Nanobody variants against a Post-SET domain-containing protein

The target was a Post-SET domain-containing protein from Actinomycetota, possibly one domain of it: MNAELVRIATTEAIFRNVNERIAESAQRFDADEAEFVCECGDRSCTHRLETPLDDYERVRAKPTRFLLAPGHEDGAIEKVVEQRGRFQVVEKFERTVVATVRSLNPRKPKPA

The starting nanobody, numbered sequentially along its chain, was: EVQLVESGGGLVQAGGSLRLSCVASGITLENNFLAWYRQPPGNERDWVATIYETIKEYADSVKGRFTVSRDNAKNTLYLQMNSLEPEDTATYYCWDKLNNIWGQGTLVTVSS

Predicted complex (target, then binder):
Amino acid sequence: MNAELVRIATTEAIFRNVNERIAESAQRFDADEAEFVCECGDRSCTHRLETPLDDYERVRAKPTRFLLAPGHEDGAIEKVVEQRGRFQVVEKFERTVVATVRSLNPRKPKPA
Amino acid sequence: EVQLVESGGGLVQAGGSLRLSCVASGITLENNFLAWYRQPPGNERDWVATIYETIKEYADSVKGRFTVSRDNAKNTLYLQMNSLEPEDTATYYCWDKLNNIWGQGTLVTVSS
């Protein structure tokens, strides 16, 4: 059971890494939005989510928040905290999932 | 321009093996989220396998028979297919999740 939750959370963290690369590219070209991937735990998910970069950055500000296609949430591990038509934001609450996504967070504090 | 080109498909008897290749140009495959999908005649595309860094995952229907791998020096994704069965008959596609780019496919026909 914990191994399955770690696998799911790892998939979500991987998709978060893909979206970090998409955001970096969009910022280099001064885009206001980008087509992000759905960060759900389904490794076969092909959904893309047109999302303003400001909204994406707000999601990334918390390591437990993820960008999902509507209806792709798993109520056993997360709750929907924002719905924006084409995408939604979830917050992880399941203990193992929270620990895993935090440990894999690509964002680190910058040295001053 | 980014391009993915599959090859290695063909006609094979049940129990046989094939190795599919997907050669990329315009991108590097290293550290990219890559997948194989297949489309059986008259059906939708089904997920087959995924590779990200060293993590590999497979659909239950191919687990133990198929192996995904990547050769970064040749910028090529591989799918080794062993113990082929008529149900494996499909057009096989490679997919780059980051860029949302699909190859044109290579046909695999498994005869009984």

Nothing was measured in the lab, and every structure and effect described here was a computational prediction.

What phenylalanine in place of Trp95 and lysine in place of Leu98, both in the binder's CDR3, did to predicted binding was weaken it greatly. Trp95 had rested on the target's Thr46, and Leu98 on its helical residues Val18, Arg21 and Ile22. The variant could not be placed reliably and was dropped. A positive charge beside that greasy patch and its arginine may have been unwelcome, though neither change was tested alone.

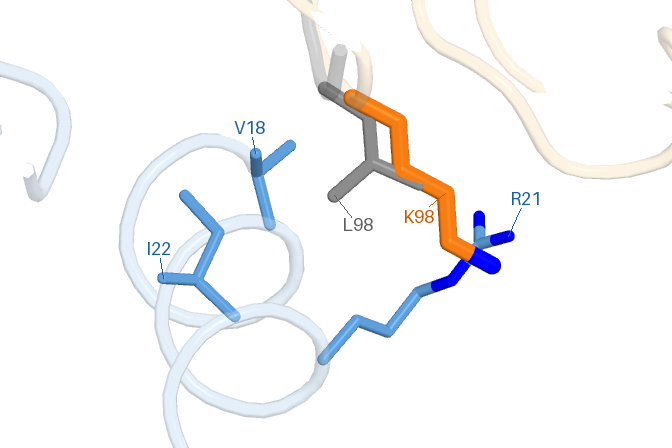
Lysine in place of Leu98, overlaid on the earlier pose near target Val18, Arg21 and Ile22, with the old side chain gray, the new one orange and the target's residues blue. Throughout, dashed lines are the polar contacts of just the one model drawn; the text counts only contacts that most of the models share.

Binding-wise, the variant with tyrosine in place of Phe33 in CDR1 and threonine in place of Ile55 in CDR2 was predicted to be much improved. Tyr33 kept the ring's packing against the target's Ile14 and Phe15 and added a hydrogen bond to the backbone of its Arg43. Ile55 had only grazed target Thr10 and Ile14, and Thr55 made no consistent contact. The new hydroxyl was the likelier cause, but the two effects were not separated. This variant became the parent sequence, the basis for the next changes and comparisons.

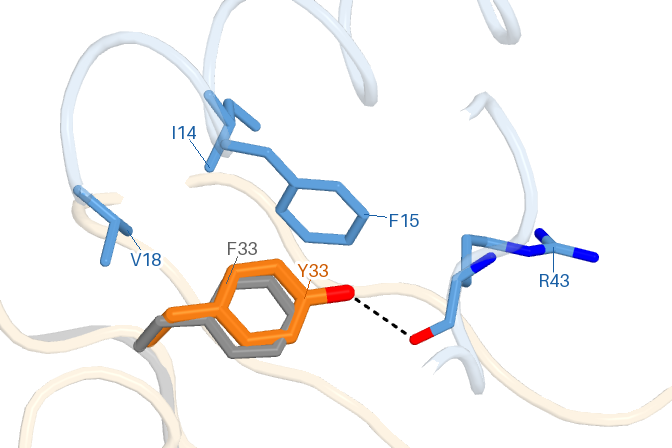
Tyrosine in place of Phe33, with target Ile14, Phe15, Val18 and Arg43.

With methionine in place of Tyr52 in CDR2 and arginine in place of Lys97 in CDR3, modelled recognition of the target was far poorer than in the parent sequence. Tyr52 had leaned on target Ile14. Lys97 had lain against target Phe15 and Val37, hydrogen bonding to the backbone of Cys45 and, through its own backbone, to Arg48. No dependable complex emerged, perhaps because a ring was lost or because arginine's broader tip fitted poorly. The parent sequence was kept.

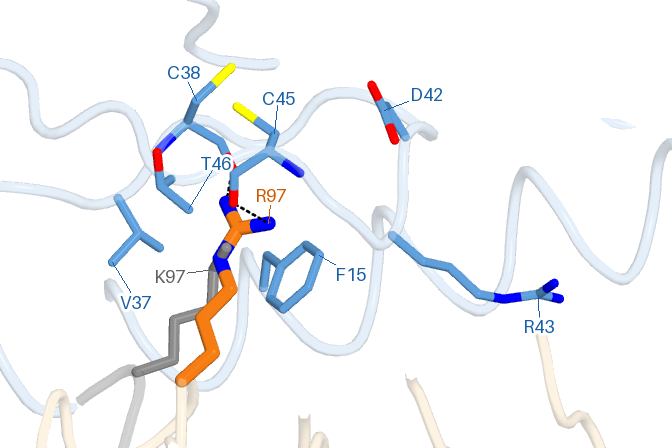
Arginine in place of Lys97, with target residues including Phe15, Val37 and Cys45.

What glutamate in place of Tyr33 and asparagine in place of Trp95 did to computed binding was weaken it severely. Two aromatic rings, which had covered the target's Ile14, Phe15 and Thr46, gave way to smaller polar groups. The loss of nonpolar surface could explain why the binder found no settled position, and the pair was discarded.

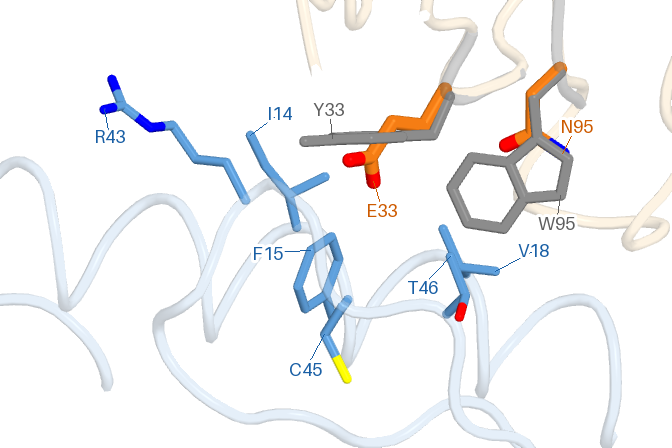
Glutamate in place of Tyr33 and asparagine in place of Trp95, overlaid on the earlier pose near target Ile14, Phe15 and Thr46.

In terms of predicted binding, the variant with tryptophan in place of Tyr33 and aspartate in place of Leu98 was badly impaired. Tryptophan was bulkier and lacked the hydroxyl that could reach the target's Arg43 backbone, while aspartate brought a charge to where leucine had met target Val18 and Ile22. Either could have accounted for the uncertain docking, and neither was retained.

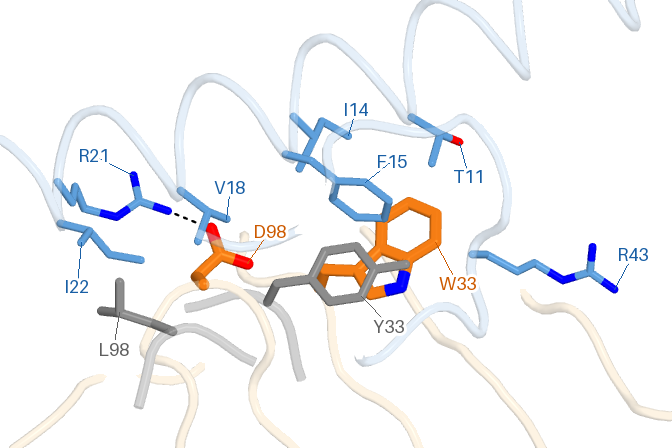
Tryptophan in place of Tyr33 and aspartate in place of Leu98, with target Ile14, Phe15, Val18, Arg21, Ile22 and Arg43.

In the variant with valine in place of Tyr52 and phenylalanine in place of Asn100 in CDR3, expected recognition was much poorer than in the parent sequence. Tyr52 had sat against the target's Ile14, and Asn100 against its Arg48. With no trustworthy model of the complex, the shortened side chain and the added ring could not be judged separately. Both were left behind.

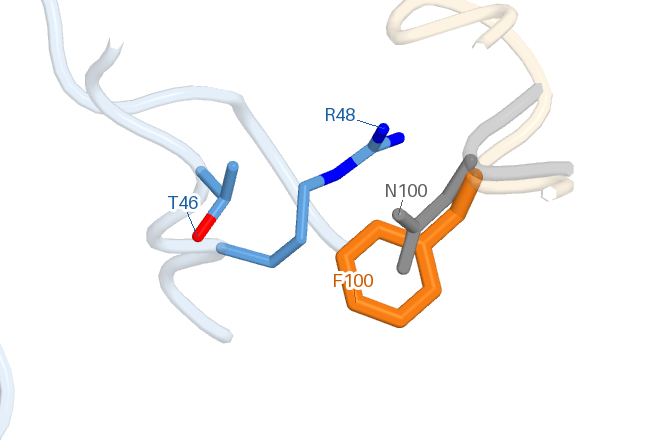
Phenylalanine in place of Asn100, overlaid on the earlier pose near target Thr46 and Arg48.

What arginine in place of Tyr33 and isoleucine in place of Leu98 did to modelled binding was weaken it sharply. Arginine replaced a ring with a flexible, charged chain beside the target's Ile14 and Phe15. Isoleucine stayed hydrophobic but branched closer to the backbone, which may have altered the fit against target Val18 and Ile22. No clear binding arrangement was found, and the parent sequence stood.

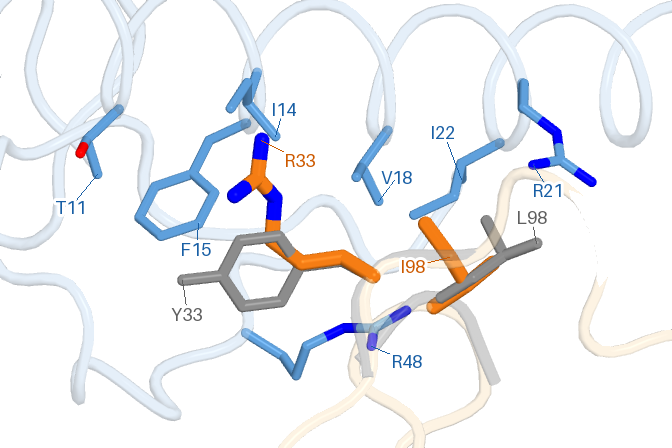
Arginine in place of Tyr33 and isoleucine in place of Leu98, overlaid on the earlier pose near target Ile14, Phe15, Val18 and Ile22.

Binding-wise, the variant with only valine in place of Tyr52 was computed to be heavily impaired. This one change left the complex without a reliable structure, so it could have sufficed for the earlier loss alongside Phe100. Valine probably could not replace the long, flat ring against the target's Ile14, and tyrosine was kept.

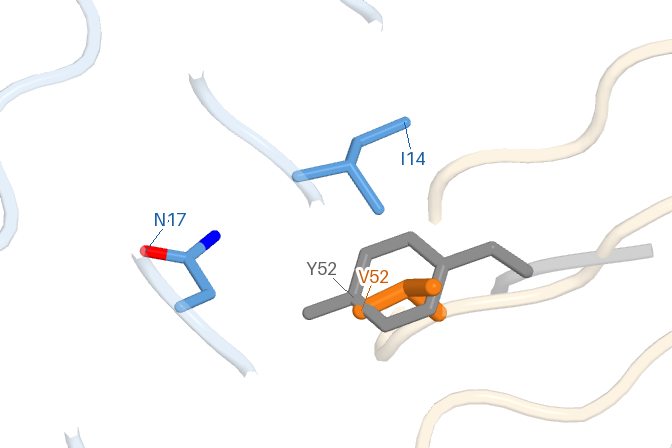
Valine in place of Tyr52, with target Ile14 and Asn17.

With phenylalanine in place of Asn99 in CDR3, predicted recognition of the target was improved over the parent sequence. Both residues merely brushed the target's Arg48, so the contacts did not explain the gain. Phe99 was carried into the new parent sequence.

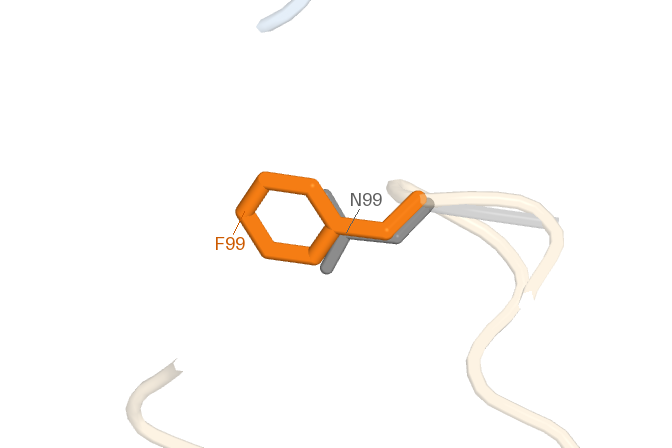
Phenylalanine in place of Asn99, with no target residue close enough to be drawn.

What leucine in place of Tyr52 and glutamate in place of Leu98 did to expected binding was weaken it drastically. In the current parent sequence, Tyr52 both packed on the target's Ile14 and hydrogen bonded to its Asn17, a bond that leucine's side chain could not make. Glutamate might have paired with target Arg21, but was a poor match for the neighbouring Val18 and Ile22. The variant had no convincing placement and was set aside.

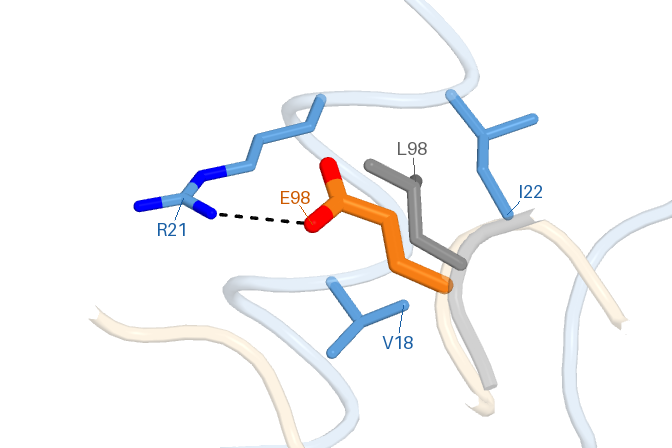
Glutamate in place of Leu98, with target Val18, Arg21 and Ile22.

As for modelled binding, the variant with tryptophan in place of Phe99 was essentially unchanged. Phenylalanine had hardly reached the target's Arg48, whereas the larger ring packed against its Ser25. The added contact brought no evident benefit, suggesting that this position tolerated either ring, and Phe99 stayed.

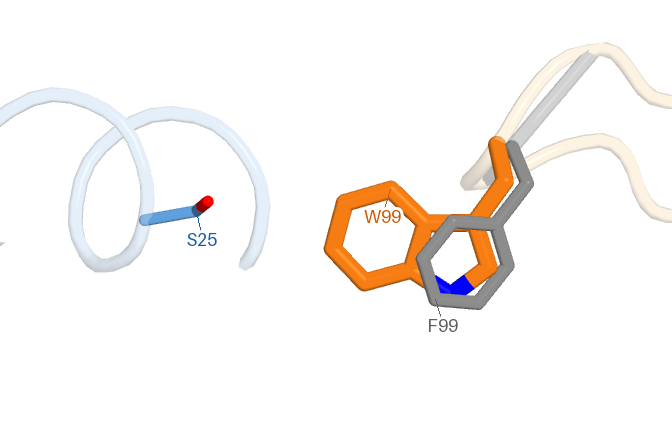
Tryptophan in place of Phe99, with target Ser25.

In the variant with aspartate in place of Asn32 in CDR1 and glycine in place of Glu57 in CDR2, computed recognition was better than in the parent sequence. At position 32, a hydrogen bond to the target's Arg21 became a salt bridge. At position 57, glycine gave up glutamate's packing and salt bridge with target Arg43 and only skimmed it. That bridge was therefore dispensable in this combination, although the gain could not be assigned to either change. Both entered the parent sequence.

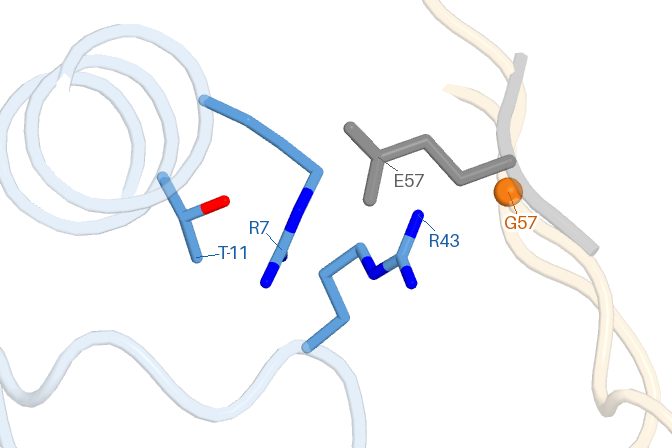
Glycine in place of Glu57, with target Arg7, Thr11 and Arg43.

What phenylalanine in place of Tyr58 in CDR2 and arginine in place of Lys97 did to predicted binding was weaken it greatly. Tyr58 had made only glancing contact with the target's Arg43, while Lys97 had engaged its Phe15, Val37, Cys45 and Arg48. Arginine was thus the stronger suspect for the loss of a well-defined complex, suggesting that positive charge alone was not enough there. The pair was rejected.

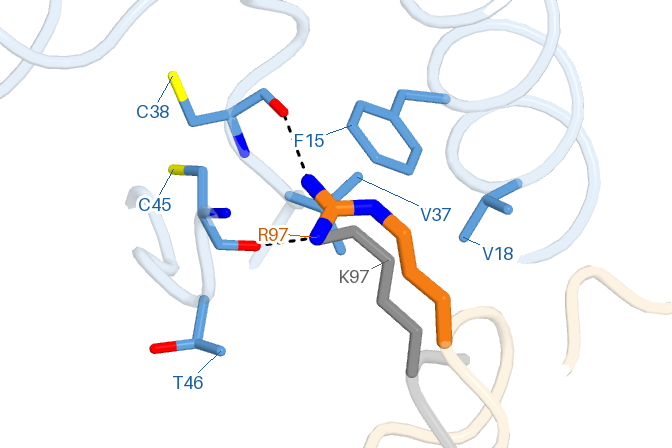
Arginine in place of Lys97, with target Phe15, Val18, Val37, Cys38, Cys45 and Thr46.

Binding-wise, the variant with tyrosine in place of Leu98 was predicted to be impaired. Tyrosine still packed on the target's Val18, Arg21 and Ile22 and kept the backbone hydrogen bond to its Arg48. No lost contact explained the decline, though a rigid ring may have fitted the helix surface less closely. Leucine remained.

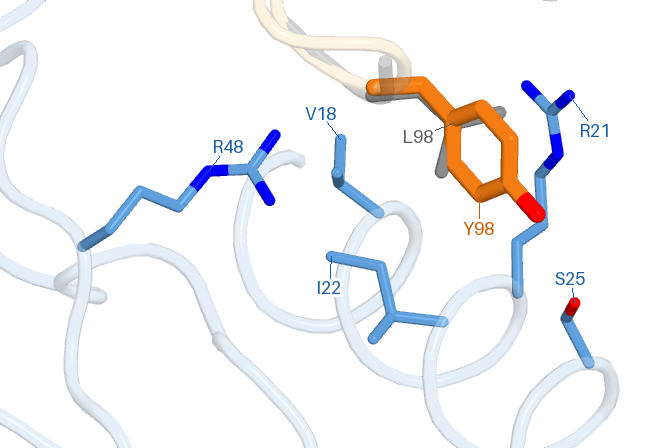
Tyrosine in place of Leu98, with target Val18, Arg21, Ile22, Ser25 and Arg48.

With tryptophan in place of Leu98 and glutamine in place of Phe99, modelled recognition fell far below that of the parent sequence. Tryptophan may have been too large for leucine's spot on the target's Val18, Arg21 and Ile22, and glutamine removed a ring that had helped despite making little contact. The binder's position was left unresolved, and neither change was adopted.

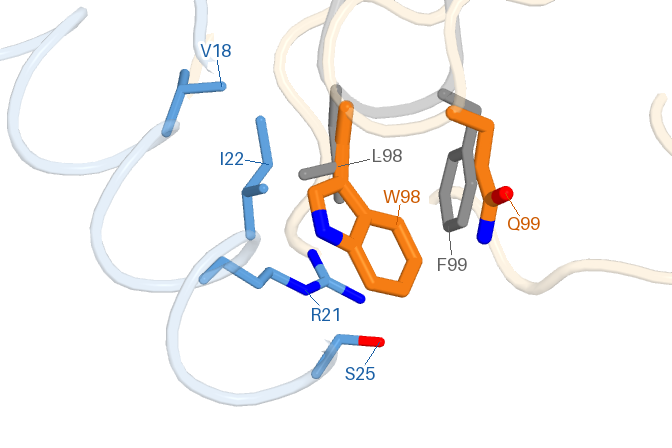
Tryptophan in place of Leu98 and glutamine in place of Phe99, with target Val18, Arg21, Ile22 and Ser25.

What histidine in place of Lys97 and tyrosine in place of Asn100 did to computed binding was weaken it severely. Histidine, shorter and mostly uncharged, probably could not copy lysine's reach past the target's Phe15 and Val37 to its Cys45 backbone. Tyrosine added bulk where asparagine had met target Arg48. No credible complex resulted, and the parent sequence was retained.

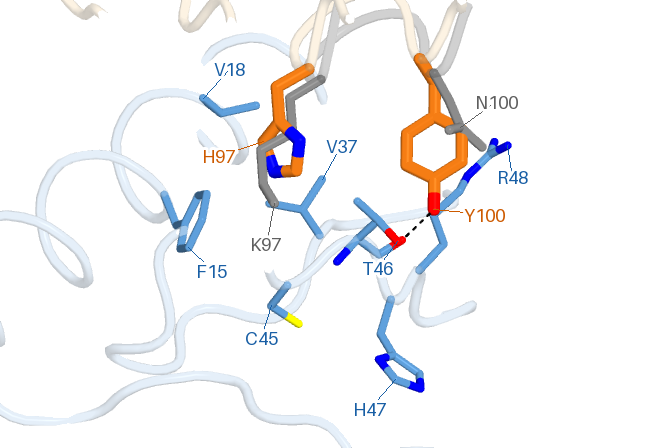
Histidine in place of Lys97 and tyrosine in place of Asn100, with target Phe15, Val37, Cys45, Thr46 and Arg48.

The best design carried Asp32, Tyr33, Thr55, Gly57 and Phe99, and had a confidently modelled interface with far better predicted binding than the start. Its sequence was: EVQLVESGGGLVQAGGSLRLSCVASGITLENDYLAWYRQPPGNERDWVATIYETTKGYADSVKGRFTVSRDNAKNTLYLQMNSLEPEDTATYYCWDKLFNIWGQGTLVTVSS

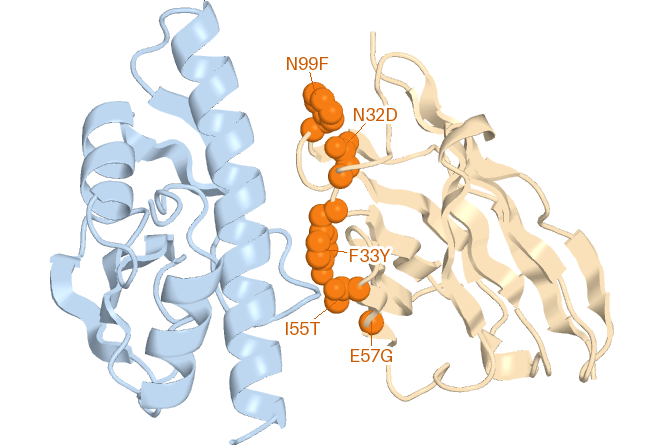
The whole final complex, with the target pale blue, the binder pale orange and the side chains that differ from the start as orange spheres.

Overall, the predictions favored a binder spanning the target's Ile14 to Ile22 helix face and its Arg43 to Arg48 stretch. They favored tyrosine at binder positions 33 and 52, where each ring covered target Ile14 and each residue added a hydrogen bond, to the Arg43 backbone and Asn17 respectively. They also favored a slender lysine at 97 reaching the target's Cys45 backbone, leucine at 98 against its Val18, Arg21 and Ile22, and an aromatic residue at 99. Aspartate at 32, facing target Arg21, did well together with glycine at 57. The binder's Asn31 backbone, framework residues Tyr37 and Trp47, and CDR3 residues Trp95 and Asn100 completed the interface.

The clearest things to avoid were valine at 52 and tyrosine at 98, each of which lowered predicted binding alone. Charged residues at 33 or 98, tryptophan at either, and every replacement tried for Trp95, Lys97 or Asn100 also fared badly, but were only ever seen alongside a second change.